A tryptophan on a β-strand marks the binding site on this STAS/SEC14 domain-containing protein from Pontibacter. From there the surface runs across neighboring strands to a helix and loop at the C-terminus.

Target: MFEFENSYLLLWVDTTIHLMYSDWLRPVTTEEYREGNNLLLEQLREKDIQNWIADSSRLGDISQEDEKWTLQEFVPALAASNLLKLARIGGEDTGSHAKFEQFVKRAEPIYIGNIQVRQFITYKEAADWVGEIPV

Starting nanobody: EVQLVESGGGLVQPGGSLTLSCAASGSTFSIFVMAWYRQAPGKKRELVAGITTSGSILYMDSVKGRFTISRDNAKNSVYLQMNSLRAEDTAVYYCAALSFDGRPKYYWGQGTLVTVSS

Predicted starting complex, target first:
Amino acid sequence: MFEFENSYLLLWVDTTIHLMYSDWLRPVTTEEYREGNNLLLEQLREKDIQNWIADSSRLGDISQEDEKWTLQEFVPALAASNLLKLARIGGEDTGSHAKFEQFVKRAEPIYIGNIQVRQFITYKEAADWVGEIPV
Amino acid sequence: EVQLVESGGGLVQPGGSLTLSCAASGSTFSIFVMAWYRQAPGKKRELVAGITTSGSILYMDSVKGRFTISRDNAKNSVYLQMNSLRAEDTAVYYCAALSFDGRPKYYWGQGTLVTVSS
């Protein structure tokens, strides 16, 4: 089991059940966003992670520059991993939900057929979904 | 808070069988995985078997074919059927539950002793 926590990111990995959990603890700078996402990608490359529960509810809006980086750099690296399911915990804010859905539509051609992506309000719903399909 | 109660441990001869039981109570709606771990004297606690709420199962290699984990969702209970027991299976067996209630957290039972001896 691997755990990491700093002022802006909590990260937890249990390789025996192929699960990663992450939680953005507050809004972040561009530098923190890149650093945190690169750490997440490092885990996905180095460990057999098939399911990821990602809490972004406290992250807030990211800049257009960071969104572009995510699409161009993060998503292709994610698509090359062993990941099968990504369950995002978003805020209850409908604007945040809609923004993520729009981003997923732009990113989907890169990972379609490999990764399933869904949003949830509760951890229980996310956990049930990632465990719904055969391991 | 989740509370776990194990039962079924005891003394058994090599080649024998035991069934361990674990019942969860409290805030069980957040449980994602229930599992059996074991700890032999002087060794680290190790995963034996786990089962998700959807029924996906994982075994450690040394128990595959001999142990069977199962779940009763209505009772929030898991069972470990242990067959063809060996001396190296002697350990304290712990029920564990992984819950997502604000963050990942393992809850542990008190442990039940399994002794395999002639």

Both chains are numbered sequentially, without an antibody scheme. All structures and changes in binding here are computed, not measured.

Initially the nanobody's CDR3 gathers Leu98, Pro104 and Tyr106 around that tryptophan, target Trp12, and sets Phe100 on an adjacent hydrophobic patch. CDR1 meets the helix, and CDR2 the helix end and following loop. Each design is made from the best so far, the incumbent, and compared with it.

The first design, S54M, S56R and L58E in CDR2, is predicted to strengthen binding greatly. Binder Ser54 had hydrogen-bonded to the backbone of target Gly131; methionine instead lies along Asp128, Gly131 and Glu132. Binder Thr52 and the main chain of Arg56 now bond to that glycine, while binder Glu58 stays peripheral. Broader coverage of the helix end may explain the gain, though no edit is isolated. All three carry forward.

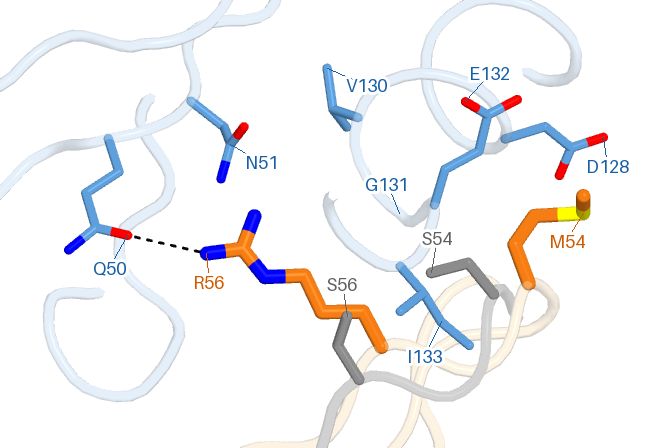
S56R and S54M near target Asp128, Gly131 and Glu132, with old side chains gray, new ones orange and target residues blue. The close-ups each come from a single predicted structure, whose polar contacts are dashed; the discussion ignores those that don't recur across predictions.

Combining M54E, F100S and R103S is strongly disfavored by the calculation, which finds no reliable pose. The serines remove a ring from target Tyr21, Ile53 and Tyr123 and a positive charge from beside Glu3 and Glu5. The new glutamate would also face an acidic stretch.

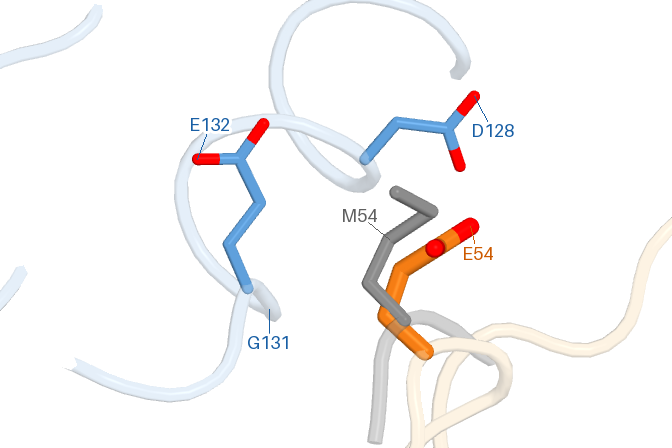
M54E beside target Asp128, Gly131 and Glu132.

With F32N, L98Y and Y106L, predicted binding weakens sharply and the pose shifts. Binder Tyr98 picks up a hydrogen bond to target Asp14, but Leu106 loses both that partner and Trp12. In CDR1, the small, polar Asn32 gives up phenylalanine's contact with target Leu19. One new aromatic apparently cannot make up for those lost.

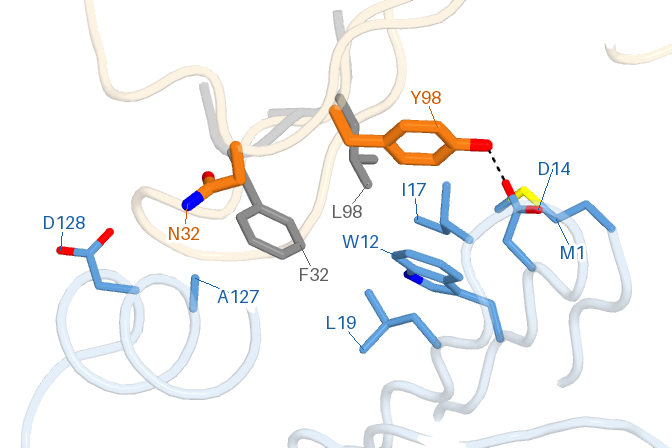
L98Y and F32N with target Trp12, Asp14, Leu19 and Ala127.

R103L alone is predicted to weaken binding severely, leaving the nanobody's placement uncertain. Binder Arg103 forms salt bridges with target Glu3 and Glu5 while resting on Leu10. Leucine offers hydrophobic surface but no charge and less reach, which suggests that the salt bridges help anchor CDR3.

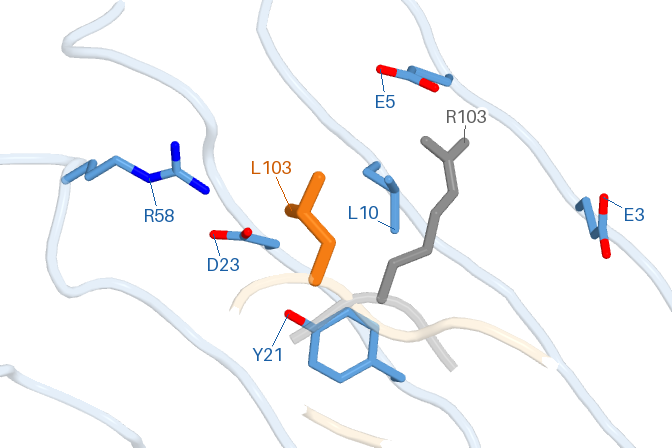
R103L near target Glu3, Glu5 and Leu10.

The calculation heavily disfavors T52R, M54V and D101K together, and cannot seat the design confidently. Binder Thr52 fits closely against target Gly131, where arginine may be too large, and valine lacks methionine's reach. Binder Asp101 only grazes target Tyr123, so the role of its charge reversal is unclear.

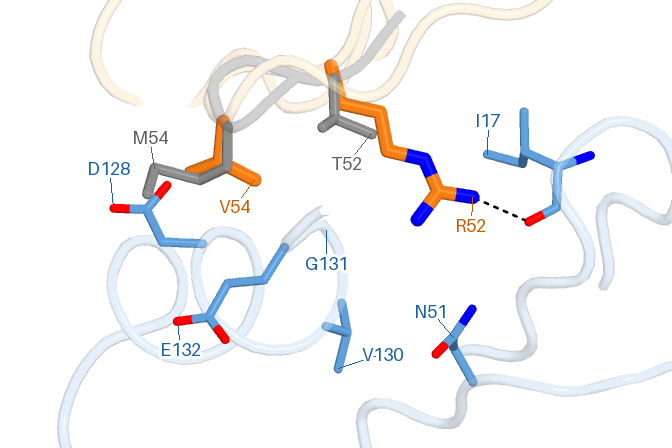
M54V and T52R near target Asp128, Gly131 and Glu132.

A design carrying M54Q, G55M and F100V is expected to bind far more weakly, and has no dependable pose. Valine probably underfills the patch that binder Phe100 covers. The CDR2 edits could also contribute, putting a polar group at a packing position and replacing a flexible glycine.

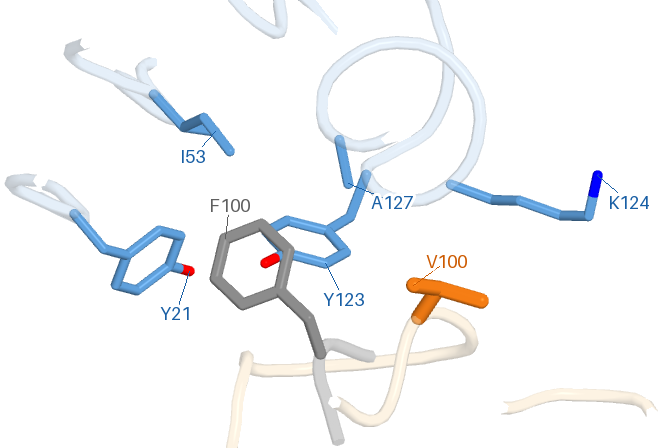
F100V against target Tyr21, Ile53, Tyr123 and Ala127.

V33S with S99V is predicted to strengthen binding, and this design becomes the incumbent. Binder Val33 in CDR1 had only brushed target Ile17, and neither new residue touches the target steadily. The contacts do not explain the gain.

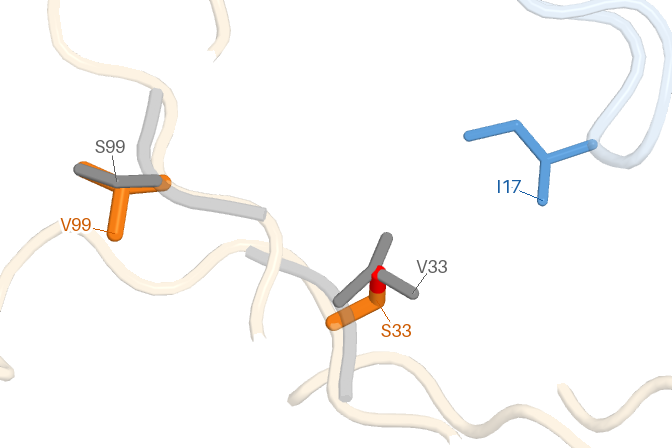
V33S and S99V with target Ile17.

Three serines in CDR2, T52S, M54S and R56S, are strongly disfavored by the calculation. No convincing complex emerges. Serine retains the hydroxyl of binder Thr52, but together the edits strip away side-chain surface that covered target Asp128, Gly131, Glu132 and Pro134, a likely cause.

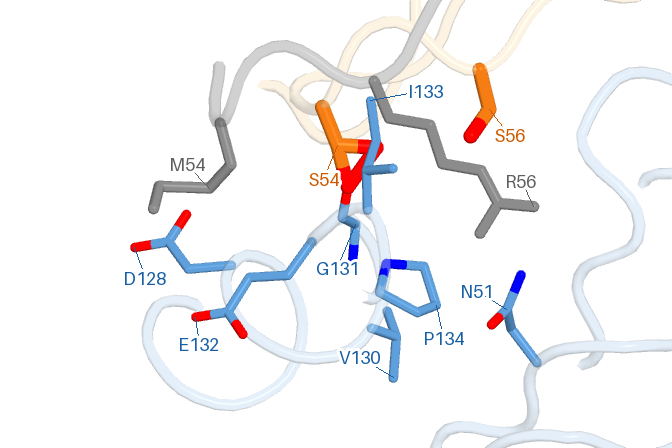
M54S and R56S along target Asp128, Gly131, Glu132 and Pro134.

Pairing T52L with R103N brings a large predicted loss of binding and an unresolved pose. Leucine has no hydroxyl to offer the backbone of target Gly131, and asparagine cannot form salt bridges with Glu3 and Glu5. Two separate polar anchors are presumably lost at once.

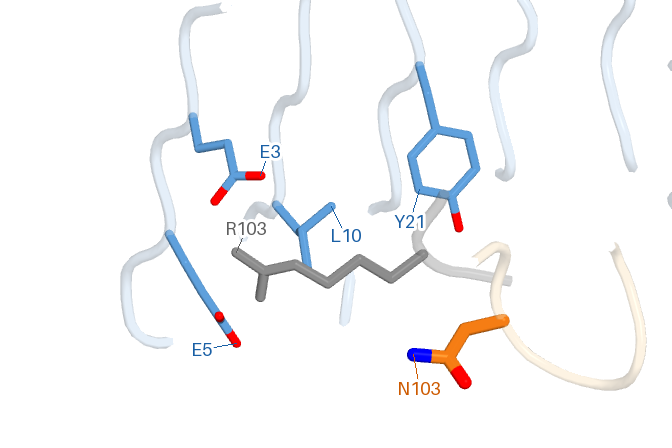
R103N laid onto the earlier design's pose, near target Glu3, Glu5 and Leu10.

F100M is favored by the calculation and joins the incumbent. The binder's phenylalanine had pressed against target Leu19, Tyr21, Ile53 and Tyr123; methionine touches the same patch only lightly. A flexible hydrophobic chain might let CDR3 settle more comfortably, but the lighter contacts do not themselves account for the improvement.

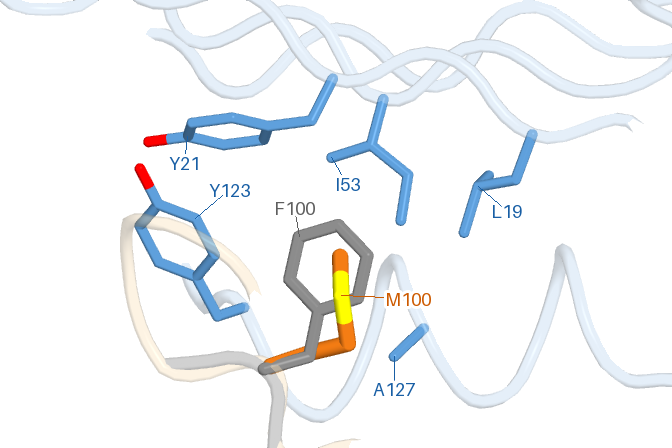
F100M among target Leu19, Tyr21, Ile53 and Tyr123.

R56Y plus D101P is predicted to weaken binding greatly, with no trustworthy placement. In the incumbent, Arg56 hydrogen-bonds to the backbone of target Val130 and lies against Gly131 and Pro134. Tyrosine may fit poorly there, or proline may distort CDR3.

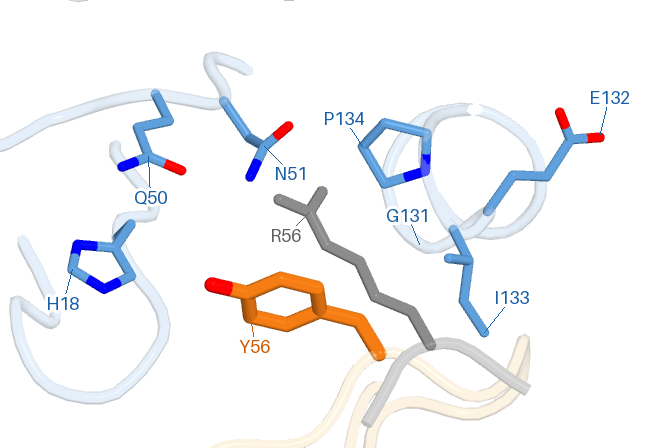
R56Y near target Gly131, Ile133 and Pro134.

F29D leaves predicted binding essentially unchanged, so the incumbent stands. Phe29 in CDR1 leans on target Lys124, whereas aspartate hardly reaches it and forms no salt bridge despite the opposite charges. This contact seems to matter little.

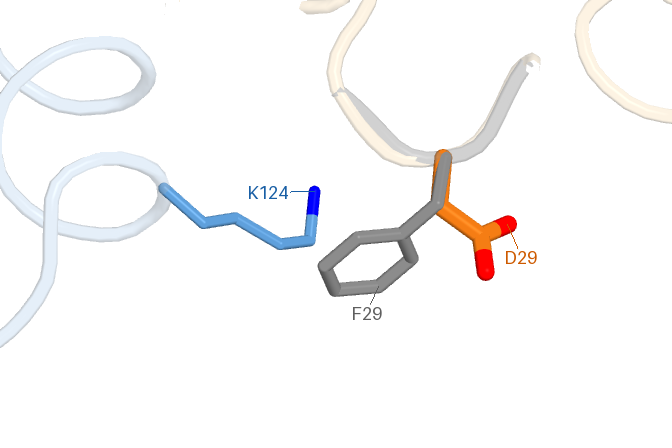
F29D beside target Lys124.

Together, T52N, D101E and G102K are heavily disfavored by the calculation. Binder Asn52 keeps the hydrogen bond to target Gly131 but loses the packing, and binder Arg56 loses its hold nearby. In CDR3, Glu101 remains marginal, while Lys102 reaches target Tyr123 but comes close to target Arg58. Charge repulsion and a loosened CDR2 are both plausible causes.

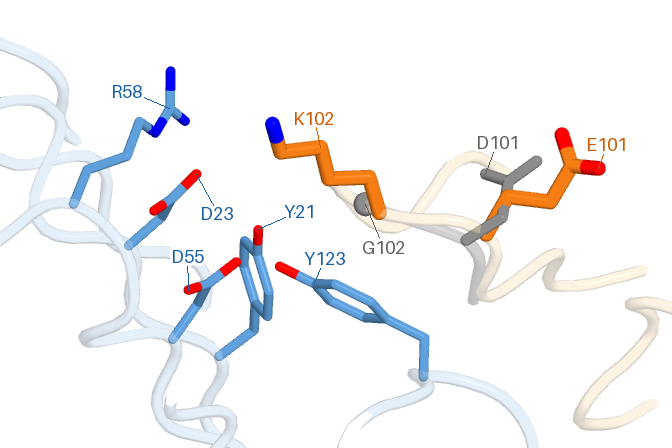
G102K and D101E near target Arg58 and Tyr123.

Y106Q is predicted to weaken binding. Binder Tyr106 lays its ring against target Met1 and Trp12 and hydrogen-bonds to Asp14. Glutamine could bond in principle, yet makes no lasting contact, suggesting that the ring both supplies packing and positions the polar group.

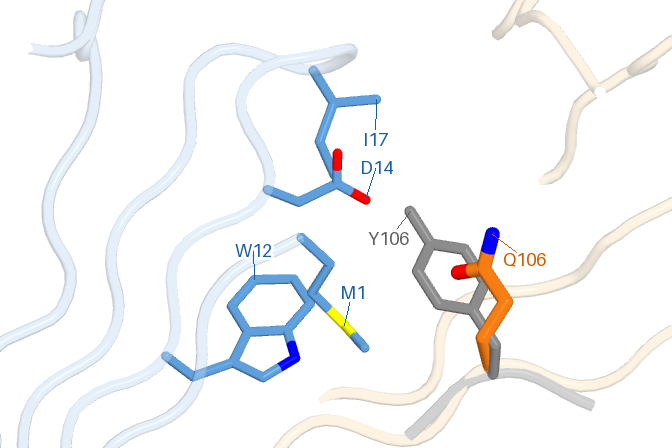
Y106Q with target Met1, Trp12 and Asp14.

For G55W, M100V and P104Y, the prediction is much weaker binding and no settled pose. Binder Pro104 nestles against target Trp12 and Tyr21, so tyrosine could crowd that spot and reshape the loop. Tryptophan adds considerable bulk to CDR2, and valine shortens the reach of binder position 100.

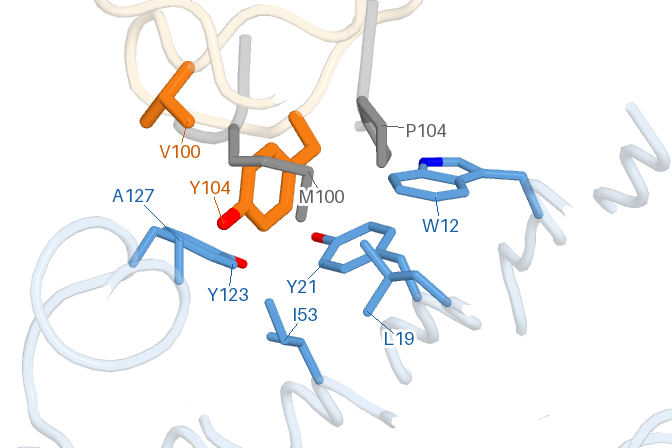
P104Y and M100V near target Trp12, Tyr21 and Tyr123.

The calculation strongly disfavors M54H. Histidine contacts the same target residues as methionine, Asp128, Gly131 and Glu132, but its neighbors suffer. Binder Thr52 and Arg56 stop packing against target Gly131, and the arginine's bond to Val130 disappears. The rigid ring appears to disturb how CDR2 sits.

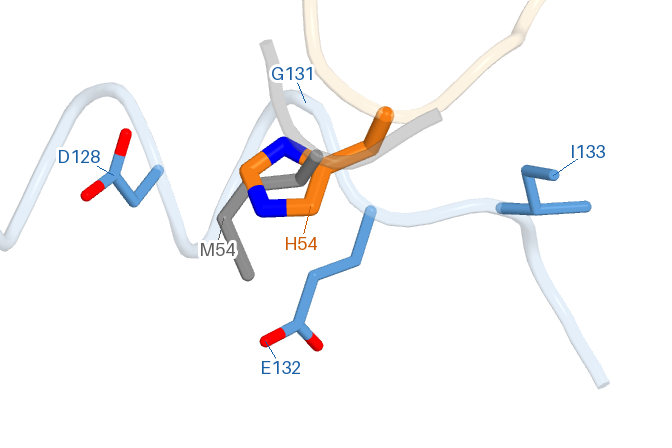
M54H beside target Asp128, Gly131 and Glu132.

The best design overall carries V33S, S54M, S56R, L58E, S99V and F100M. Its interface is modelled confidently, and it is predicted to bind far more strongly than the start.

Final nanobody: EVQLVESGGGLVQPGGSLTLSCAASGSTFSIFSMAWYRQAPGKKRELVAGITTMGRIEYMDSVKGRFTISRDNAKNSVYLQMNSLRAEDTAVYYCAALVMDGRPKYYWGQGTLVTVSS

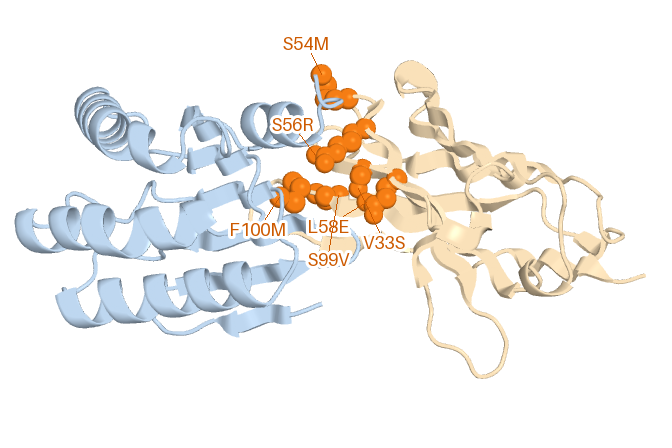
The final complex, with the target pale blue, the binder pale orange and side chains that differ from the start as orange spheres.

The predictions favor a binder that holds both the strands and the helix end. On the strands, binder Leu98, Pro104 and Tyr106 surround target Trp12, the tyrosine also bonding to Asp14, while binder Arg103 brings a long, positive side chain to target Glu3 and Glu5. Single edits support arginine over leucine at 103, tyrosine over glutamine at 106, and methionine over phenylalanine at 100.

At the helix end, the favored binder surrounds target Gly131 with an aromatic Phe32, a compact, hydrogen-bonding Thr52, a flexible Met54 and an Arg56 that bonds to nearby backbone. Of these, only position 54 is tested alone. Binder Ser33 and Val99 are favored as a pair, and position 29 tolerates aspartate.

The predictions argue against removing the binder's charge at 103 or its ring at 106, and against histidine at 54. Less certainly, since the evidence comes from combined edits, they disfavor bulk at 52, 55 and 104, short side chains at 100, and a positive charge at 102 near target Arg58.